Changes to a nanobody at its interface with a Flavobacterium protein

The target was a DUF7683 domain-containing protein from Flavobacterium.

Target sequence: MPYKRNNIVKIVTYIQESEYSNDLINREINCSHIPITILRTIFNNVGDDYEMFLPYEINLEKSITLNSFMNPPIMFDFSKYEYALQRYGDYEAI

Starting nanobody, numbered sequentially along the chain: QVQLVESGGGLVQAGGSLRLSCAASGIIGRIRFMGWYRQAPGKERELVAGINVRRDYTYYADSVKGRFTISRDNAKNTVYLQMNSLKPEDTAVYYCAAIRRSPESSRYWGQGTQVTVSS

A model of the two together, with the target as the first chain:
Amino acid sequence: MPYKRNNIVKIVTYIQESEYSNDLINREINCSHIPITILRTIFNNVGDDYEMFLPYEINLEKSITLNSFMNPPIMFDFSKYEYALQRYGDYEAI
Amino acid sequence: QVQLVESGGGLVQAGGSLRLSCAASGIIGRIRFMGWYRQAPGKERELVAGINVRRDYTYYADSVKGRFTISRDNAKNTVYLQMNSLKPEDTAVYYCAAIRRSPESSRYWGQGTQVTVSS
Repeated sequence: MPYKRNNIVKIVTYIQESEYSNDLINREINCSHIPITILRTIFNNVGDDYEMFLPYEINLEKSITLNSFMNPPIMFDFSKYEYALQRYGDYEAI
Repeated sequence: QVQLVESGGGLVQAGGSLRLSCAASGIIGRIRFMGWYRQAPGKERELVAGINVRRDYTYYADSVKGRFTISRDNAKNTVYLQMNSLKPEDTAVYYCAAIRRSPESSRYWGQGTQVTVSS
């Protein structure tokens, strides 16, 4: 796992919901329970980005598959928002 | 459209330092990743260091950890790669990359800057 910053305790995965007209994030939905091996299958063309550090766009097909792992399901609204899968290092809260 | 302009490459002795710069312009409001790739002769281009611009999470390849540092300036349209303790194995063309939405549809490249580390 690539790591550089201070005491990163875990990698977290979010679905970022953002507005089409600007770059503002409306919300982030935690989906860190989904293993990276499953994420690589869903996005199936990550190339050499084995840790999925890069942002990945979520289309309708992927949203349905991702929702099968969510409880409660995410209410996607593609008429208003675009969505991306993003993974980060998260620091230990002190 | 995003345009990336790299600078700061050159010839340096082993153990030396270089600082690369990459300035982004154009439609930059949706950039979600900026980073540095490198390509040595006969090898594939590899991600060396990157920064996720919304959370400022940084990534480093194992071969450069502890020696290279990626950073962004206050304008957030420029990224830097501080390269310390350079080795001959670091010799490559270094490319800045930016991703607006997704690697498949919105990855942009600079023209590259040569880094040569002599022994």

All structures and binding effects described here were computed, and none was measured.

Introduced into the starting design, which served as the template, I51P produced a large predicted loss in binding. The binder's I51, in CDR2, had made no steady contact with the target, and the variant could not be placed reliably. Proline restricts the backbone and lacks an amide hydrogen, so it may have distorted the support for the CDR2 loop.

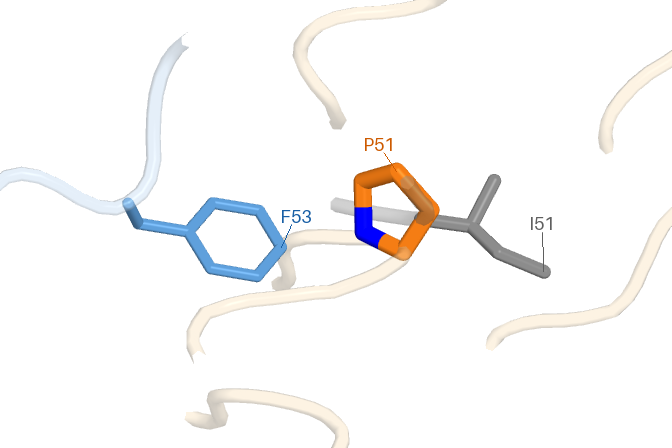
I51P near target F53, with the variant laid onto the earlier pose, the old side chain gray, the new one orange and target residues blue. These views use one predicted model apiece and draw its polar contacts as dashes; only those that persist from model to model count as bonds in the text.

With R30T, the binder's modelled hold on the target loosened greatly. In CDR1, R30 had formed a salt bridge with target E82, hydrogen-bonded to the backbone of target Y20, and rested against target Y20 and D23. No dependable pose emerged with threonine, which is short and uncharged and probably could not span this acidic patch.

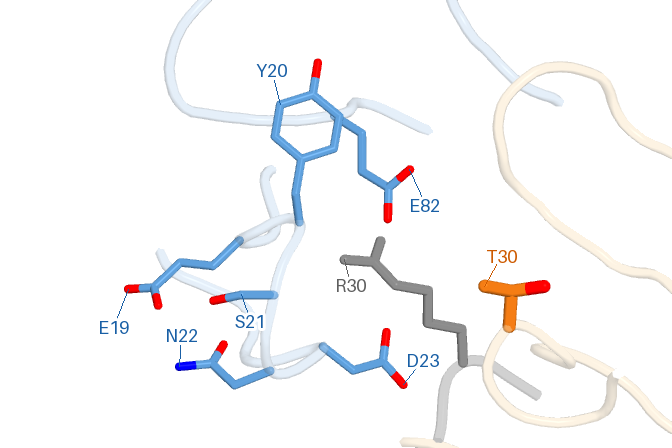
R30T with target E19, Y20, D23 and E82.

D56W seemed to diminish predicted affinity. The binder's D56, in CDR2, had no lasting target contact, and the variant's placement was uncertain, so contacts offer no explanation. A bulky tryptophan may have disturbed the loop's shape. The starting design remained the template.

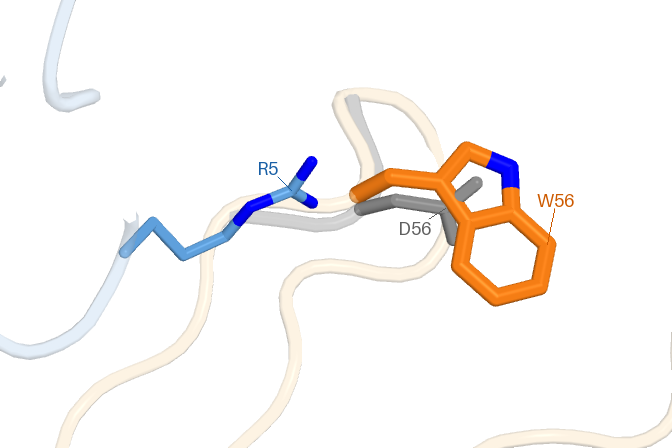
D56W near target R5, with the variant laid onto the earlier pose.

As a variant of the template, R101F was predicted to be a much stronger binder. In CDR3, R101 had lain against target E57 and formed a salt bridge with it. Phenylalanine kept contact with E57 and also reached target Y56, E82 and A84. The pose shifted, and the binder's R32 gained a hydrogen bond to target Q16 and contact with target A84, while its R54 lost a salt bridge to target D23. A broad ring covering this surface was apparently worth more than the charge pair. This variant became the template.

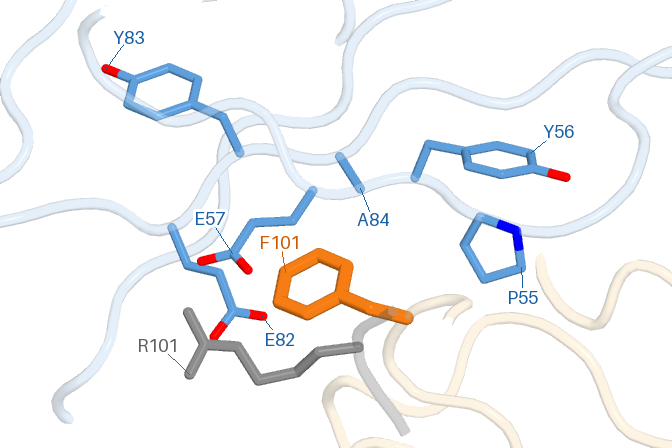
R101F with target Y56, E57, E82 and A84.

Introduced into the new template, I99L caused a steep fall in computed binding. Both side chains at this CDR3 position touched target P55. Elsewhere, amid some new contacts, the binder's R30 lost its links to target E19 and E82, and the backbone of its R32 lost a hydrogen bond to target Q86. Leucine matches isoleucine in size but branches farther from the backbone, suggesting that exact shape mattered for seating the nearby loops.

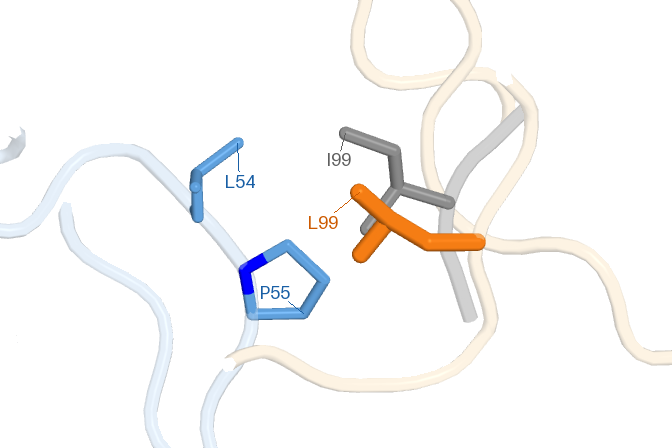
I99L with target L54 and P55.

With F101V, the predicted hold became much weaker. Valine still touched target E57 and A84 and picked up target P55, but it fell short of target Y56 and E82. The pose moved, and the binder's R32 lost its contacts with target Q16 and A84. Since valine is also hydrophobic, the phenylalanine's advantage probably lay in its reach and flat surface.

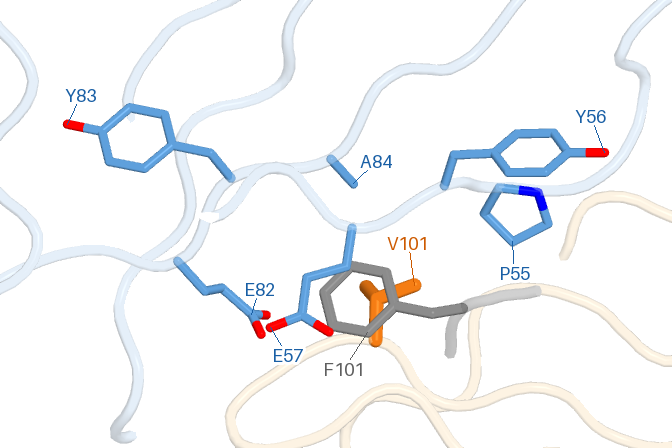
F101V with target P55, Y56, E57, E82 and A84.

P103S seemed to enhance affinity in the model. In the current pose, neither proline nor serine at this CDR3 position made steady contact with the target. The binder even lost the salt bridge from its R54 to target E28 and the contact from its F101 to target Y56, so the contacts do not explain the gain. Removing proline may have let the loop relax. The template now carried R101F + P103S.

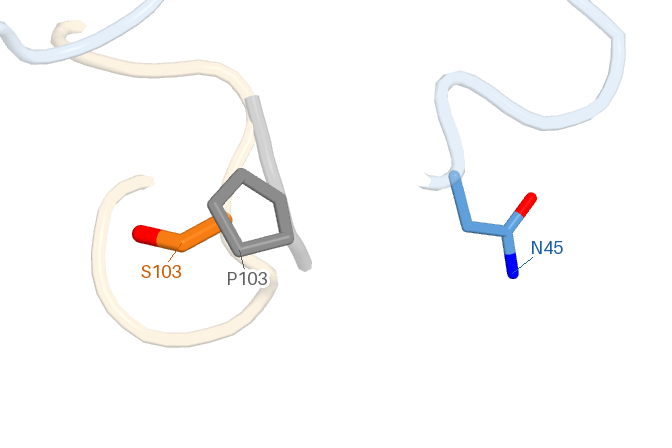
P103S near target N45.

The S102A variant was predicted to bind about as well as the template. Serine and alanine at this CDR3 position both nestled against target L54 and Y56 and made a backbone-to-backbone hydrogen bond with target P55. The serine hydroxyl therefore appeared dispensable. The binder's R54 regained its salt bridge to target E28 without any clear benefit, and the change was not kept.

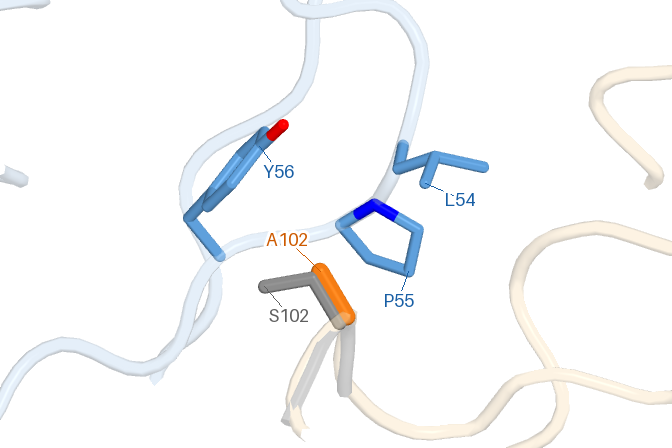
S102A with target L54, P55 and Y56.

Introduced into the template, N52G produced a large loss in predicted binding. The binder's N52, in CDR2, had hydrogen-bonded to target Y14, whereas glycine made no steady contact. Hydrogen bonds from the binder's R32 to target Q86 and from its Y59 to target R87 also disappeared. Glycine both removes a polar side chain and frees the backbone, and either effect could have unsettled the interface.

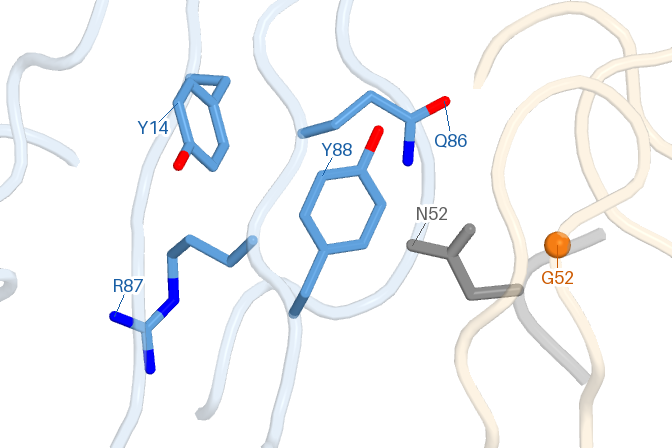
N52G with target Y14, Q86, R87 and Y88.

With R54D, the computed hold was essentially unchanged. In CDR2, arginine had leaned on target I25, and aspartate instead hydrogen-bonded to target Q16. The binder's R30 moved from target Y20 and E82 toward target D23 and I25. Tolerance of a charge reversal suggests that position 54 did not need to be positive, despite the acidic residues nearby. The template kept its arginine.

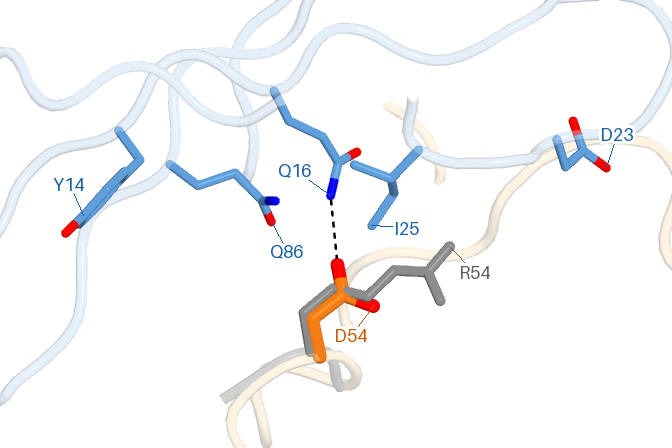
R54D with target Q16, D23 and I25.

S102Q appeared to lower predicted affinity. Glutamine preserved the contacts with target L54, P55 and Y56 and added a hydrogen bond to target N45. An added bond does not guarantee a gain, because a long polar side chain must shed water and lose freedom to form it. Given the result with alanine, the extra length may simply have fitted less well.

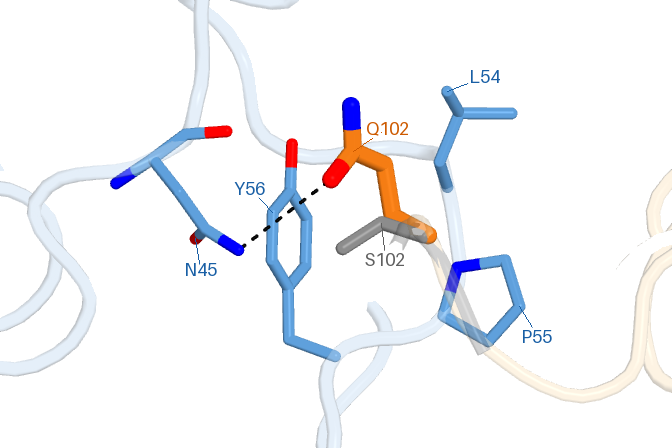
S102Q with target N45, L54, P55 and Y56.

As a variant of the template, Y59L was a weaker binder in the prediction. The CDR2 tyrosine had rested on target F53 and hydrogen-bonded to the backbone of target R87. Leucine retained the F53 contact but had no hydroxyl for the bond, and the binder's N52 also lost its bond to target Y14. Tyrosine probably suited this spot by combining a ring with a polar tip.

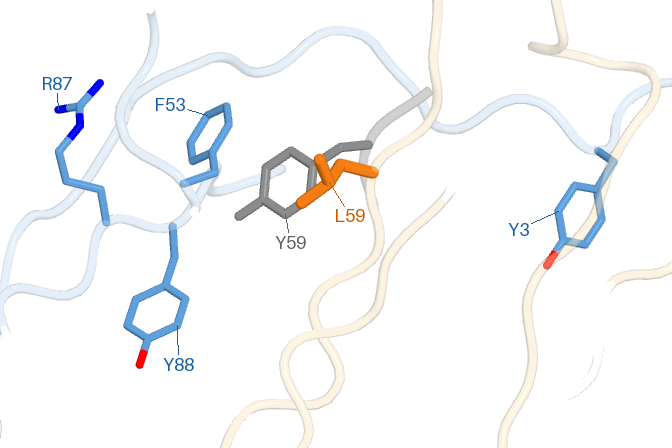
Y59L with target F53, R87 and Y88.

Introduced into the template, I28K brought a gain in predicted binding. In CDR1, isoleucine had made no steady target contact, and lysine only grazed target S21. The binder's R30 exchanged target Y20 and E82 for the backbone of target D23 and contact with target I25, while its R54 came against target E28. A similar R30 movement had accompanied R54D without a gain, so the contacts leave the cause unclear. Lysine may have suited an exposed position near acidic target residues. The template now carried I28K + R101F + P103S.

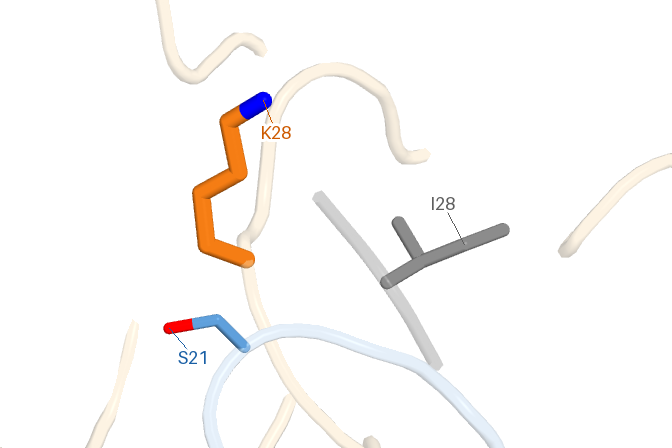
I28K near target S21, with the old binder laid onto the new pose.

With R55S, the modelled hold stayed about the same. The CDR2 arginine had formed a salt bridge with target E28 and both hydrogen-bonded to and lain against target Y88. Serine kept only the packing with Y88, while the binder's N52 gained a hydrogen bond to target Q86. The arginine's polar contacts seem to have been minor or replaceable. The change was not carried forward.

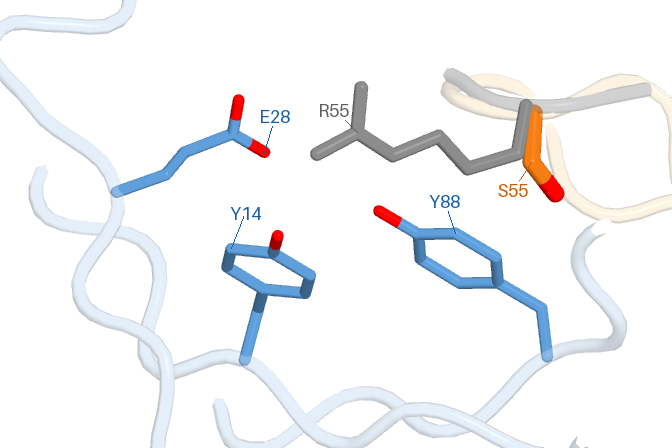
R55S with target Y14, E28 and Y88.

S102F seemed to diminish computed affinity. Phenylalanine maintained the contacts with target L54, P55 and Y56 and extended to target V46, but the binder's Y57 lost contact with target Y88, and its R32 lost the backbone bond to target Q86. Both large side chains tried at 102, one polar and one aromatic, fared worse than serine, while alanine matched it. Size was thus the likely problem.

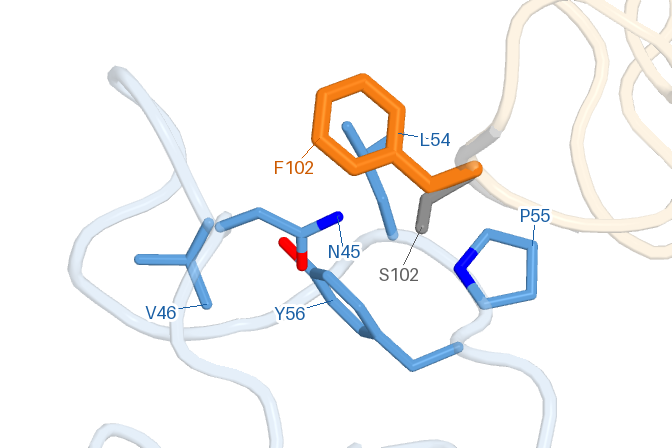
S102F with target V46, L54, P55 and Y56.

The I99S variant was predicted to be a far weaker binder than the template. Serine gave up the isoleucine's contact with target P55, and the bond from the binder's R32 backbone to target Q86 vanished, as it had with leucine. Together, the two results suggest that position 99 needed both nonpolar bulk and isoleucine's particular shape.

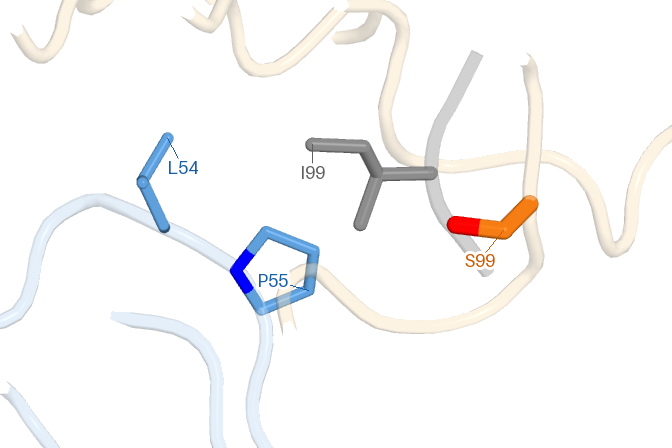
I99S with target L54 and P55.

Introduced into the template, Y57H produced no net change in predicted binding. The CDR2 tyrosine had spread across target F53, Y88, G89 and Y91. Histidine packed only against Y88 but hydrogen-bonded to the backbone of G89, which may have offset the smaller contact surface. The template retained tyrosine.

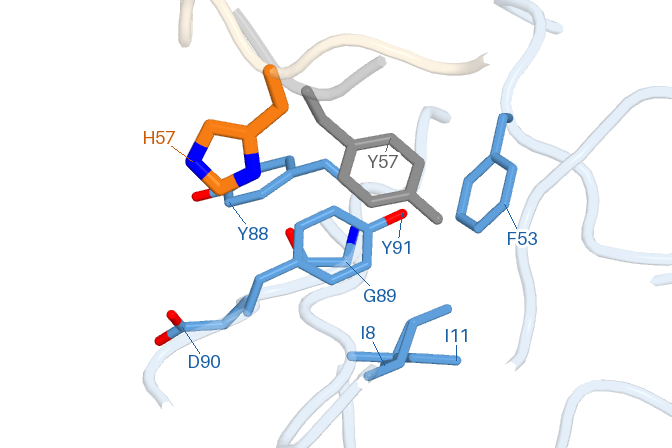
Y57H with target F53, Y88, G89 and Y91.

With F101R, the predicted hold loosened sharply. This change restored the starting residue and removed the ring that had covered target E57, E82 and A84, and the variant had no trustworthy pose. Even with I28K and P103S present, the interface appeared to depend on the phenylalanine.

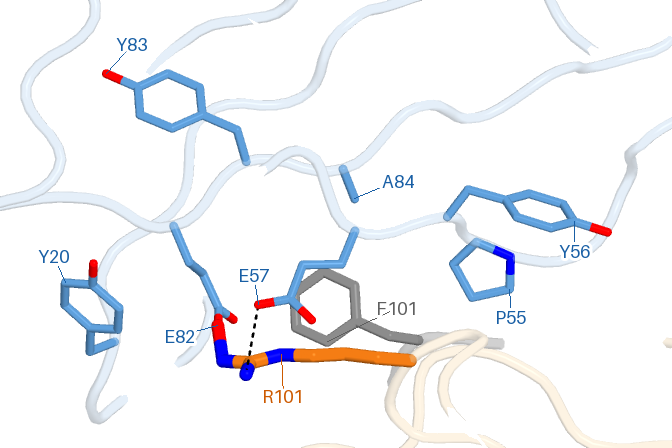
F101R with target Y56, E57, E82 and A84.

The best design overall was I28K + R101F + P103S. It was predicted to bind much more strongly than the starting nanobody, and its interface was modelled with confidence.

Final sequence: QVQLVESGGGLVQAGGSLRLSCAASGIKGRIRFMGWYRQAPGKERELVAGINVRRDYTYYADSVKGRFTISRDNAKNTVYLQMNSLKPEDTAVYYCAAIRFSSESSRYWGQGTQVTVSS

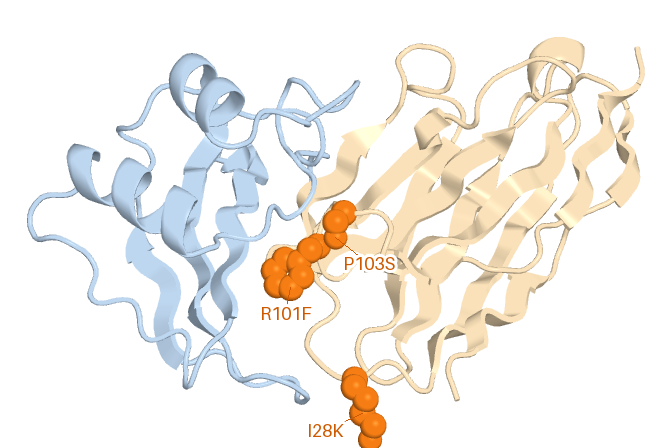
The final complex, with the target pale blue, the binder pale orange and the side chains changed by I28K + R101F + P103S as orange spheres.

For this target, the predictions favored a CDR3 fitted closely around target L54, P55 and Y56. That meant isoleucine at binder position 99, a small serine or alanine at 102, and phenylalanine at 101 to cover target E57, E82 and A84. In CDR1, they favored the long, positive R30 beside target D23. The binder's R32, bridging to target E82, and its F33, lying on target F53, L54 and P55, also carried the final interface, though neither was varied. In CDR2, the predictions favored asparagine at 52, although its contacts varied between models, and tyrosine at 59 against target F53. Tyrosine and histidine both served at 57, and the positive charges at 54 and 55 could each be given up singly. At the margins, lysine at 28 and serine at 103 were preferred for reasons the contacts did not settle.

The predictions weighed against proline at binder position 51, glycine at 52, tryptophan at 56 and leucine at 59. They also disfavored a short threonine at 30, leucine or serine at 99, valine or arginine at 101, and large side chains at 102, even ones that added contacts.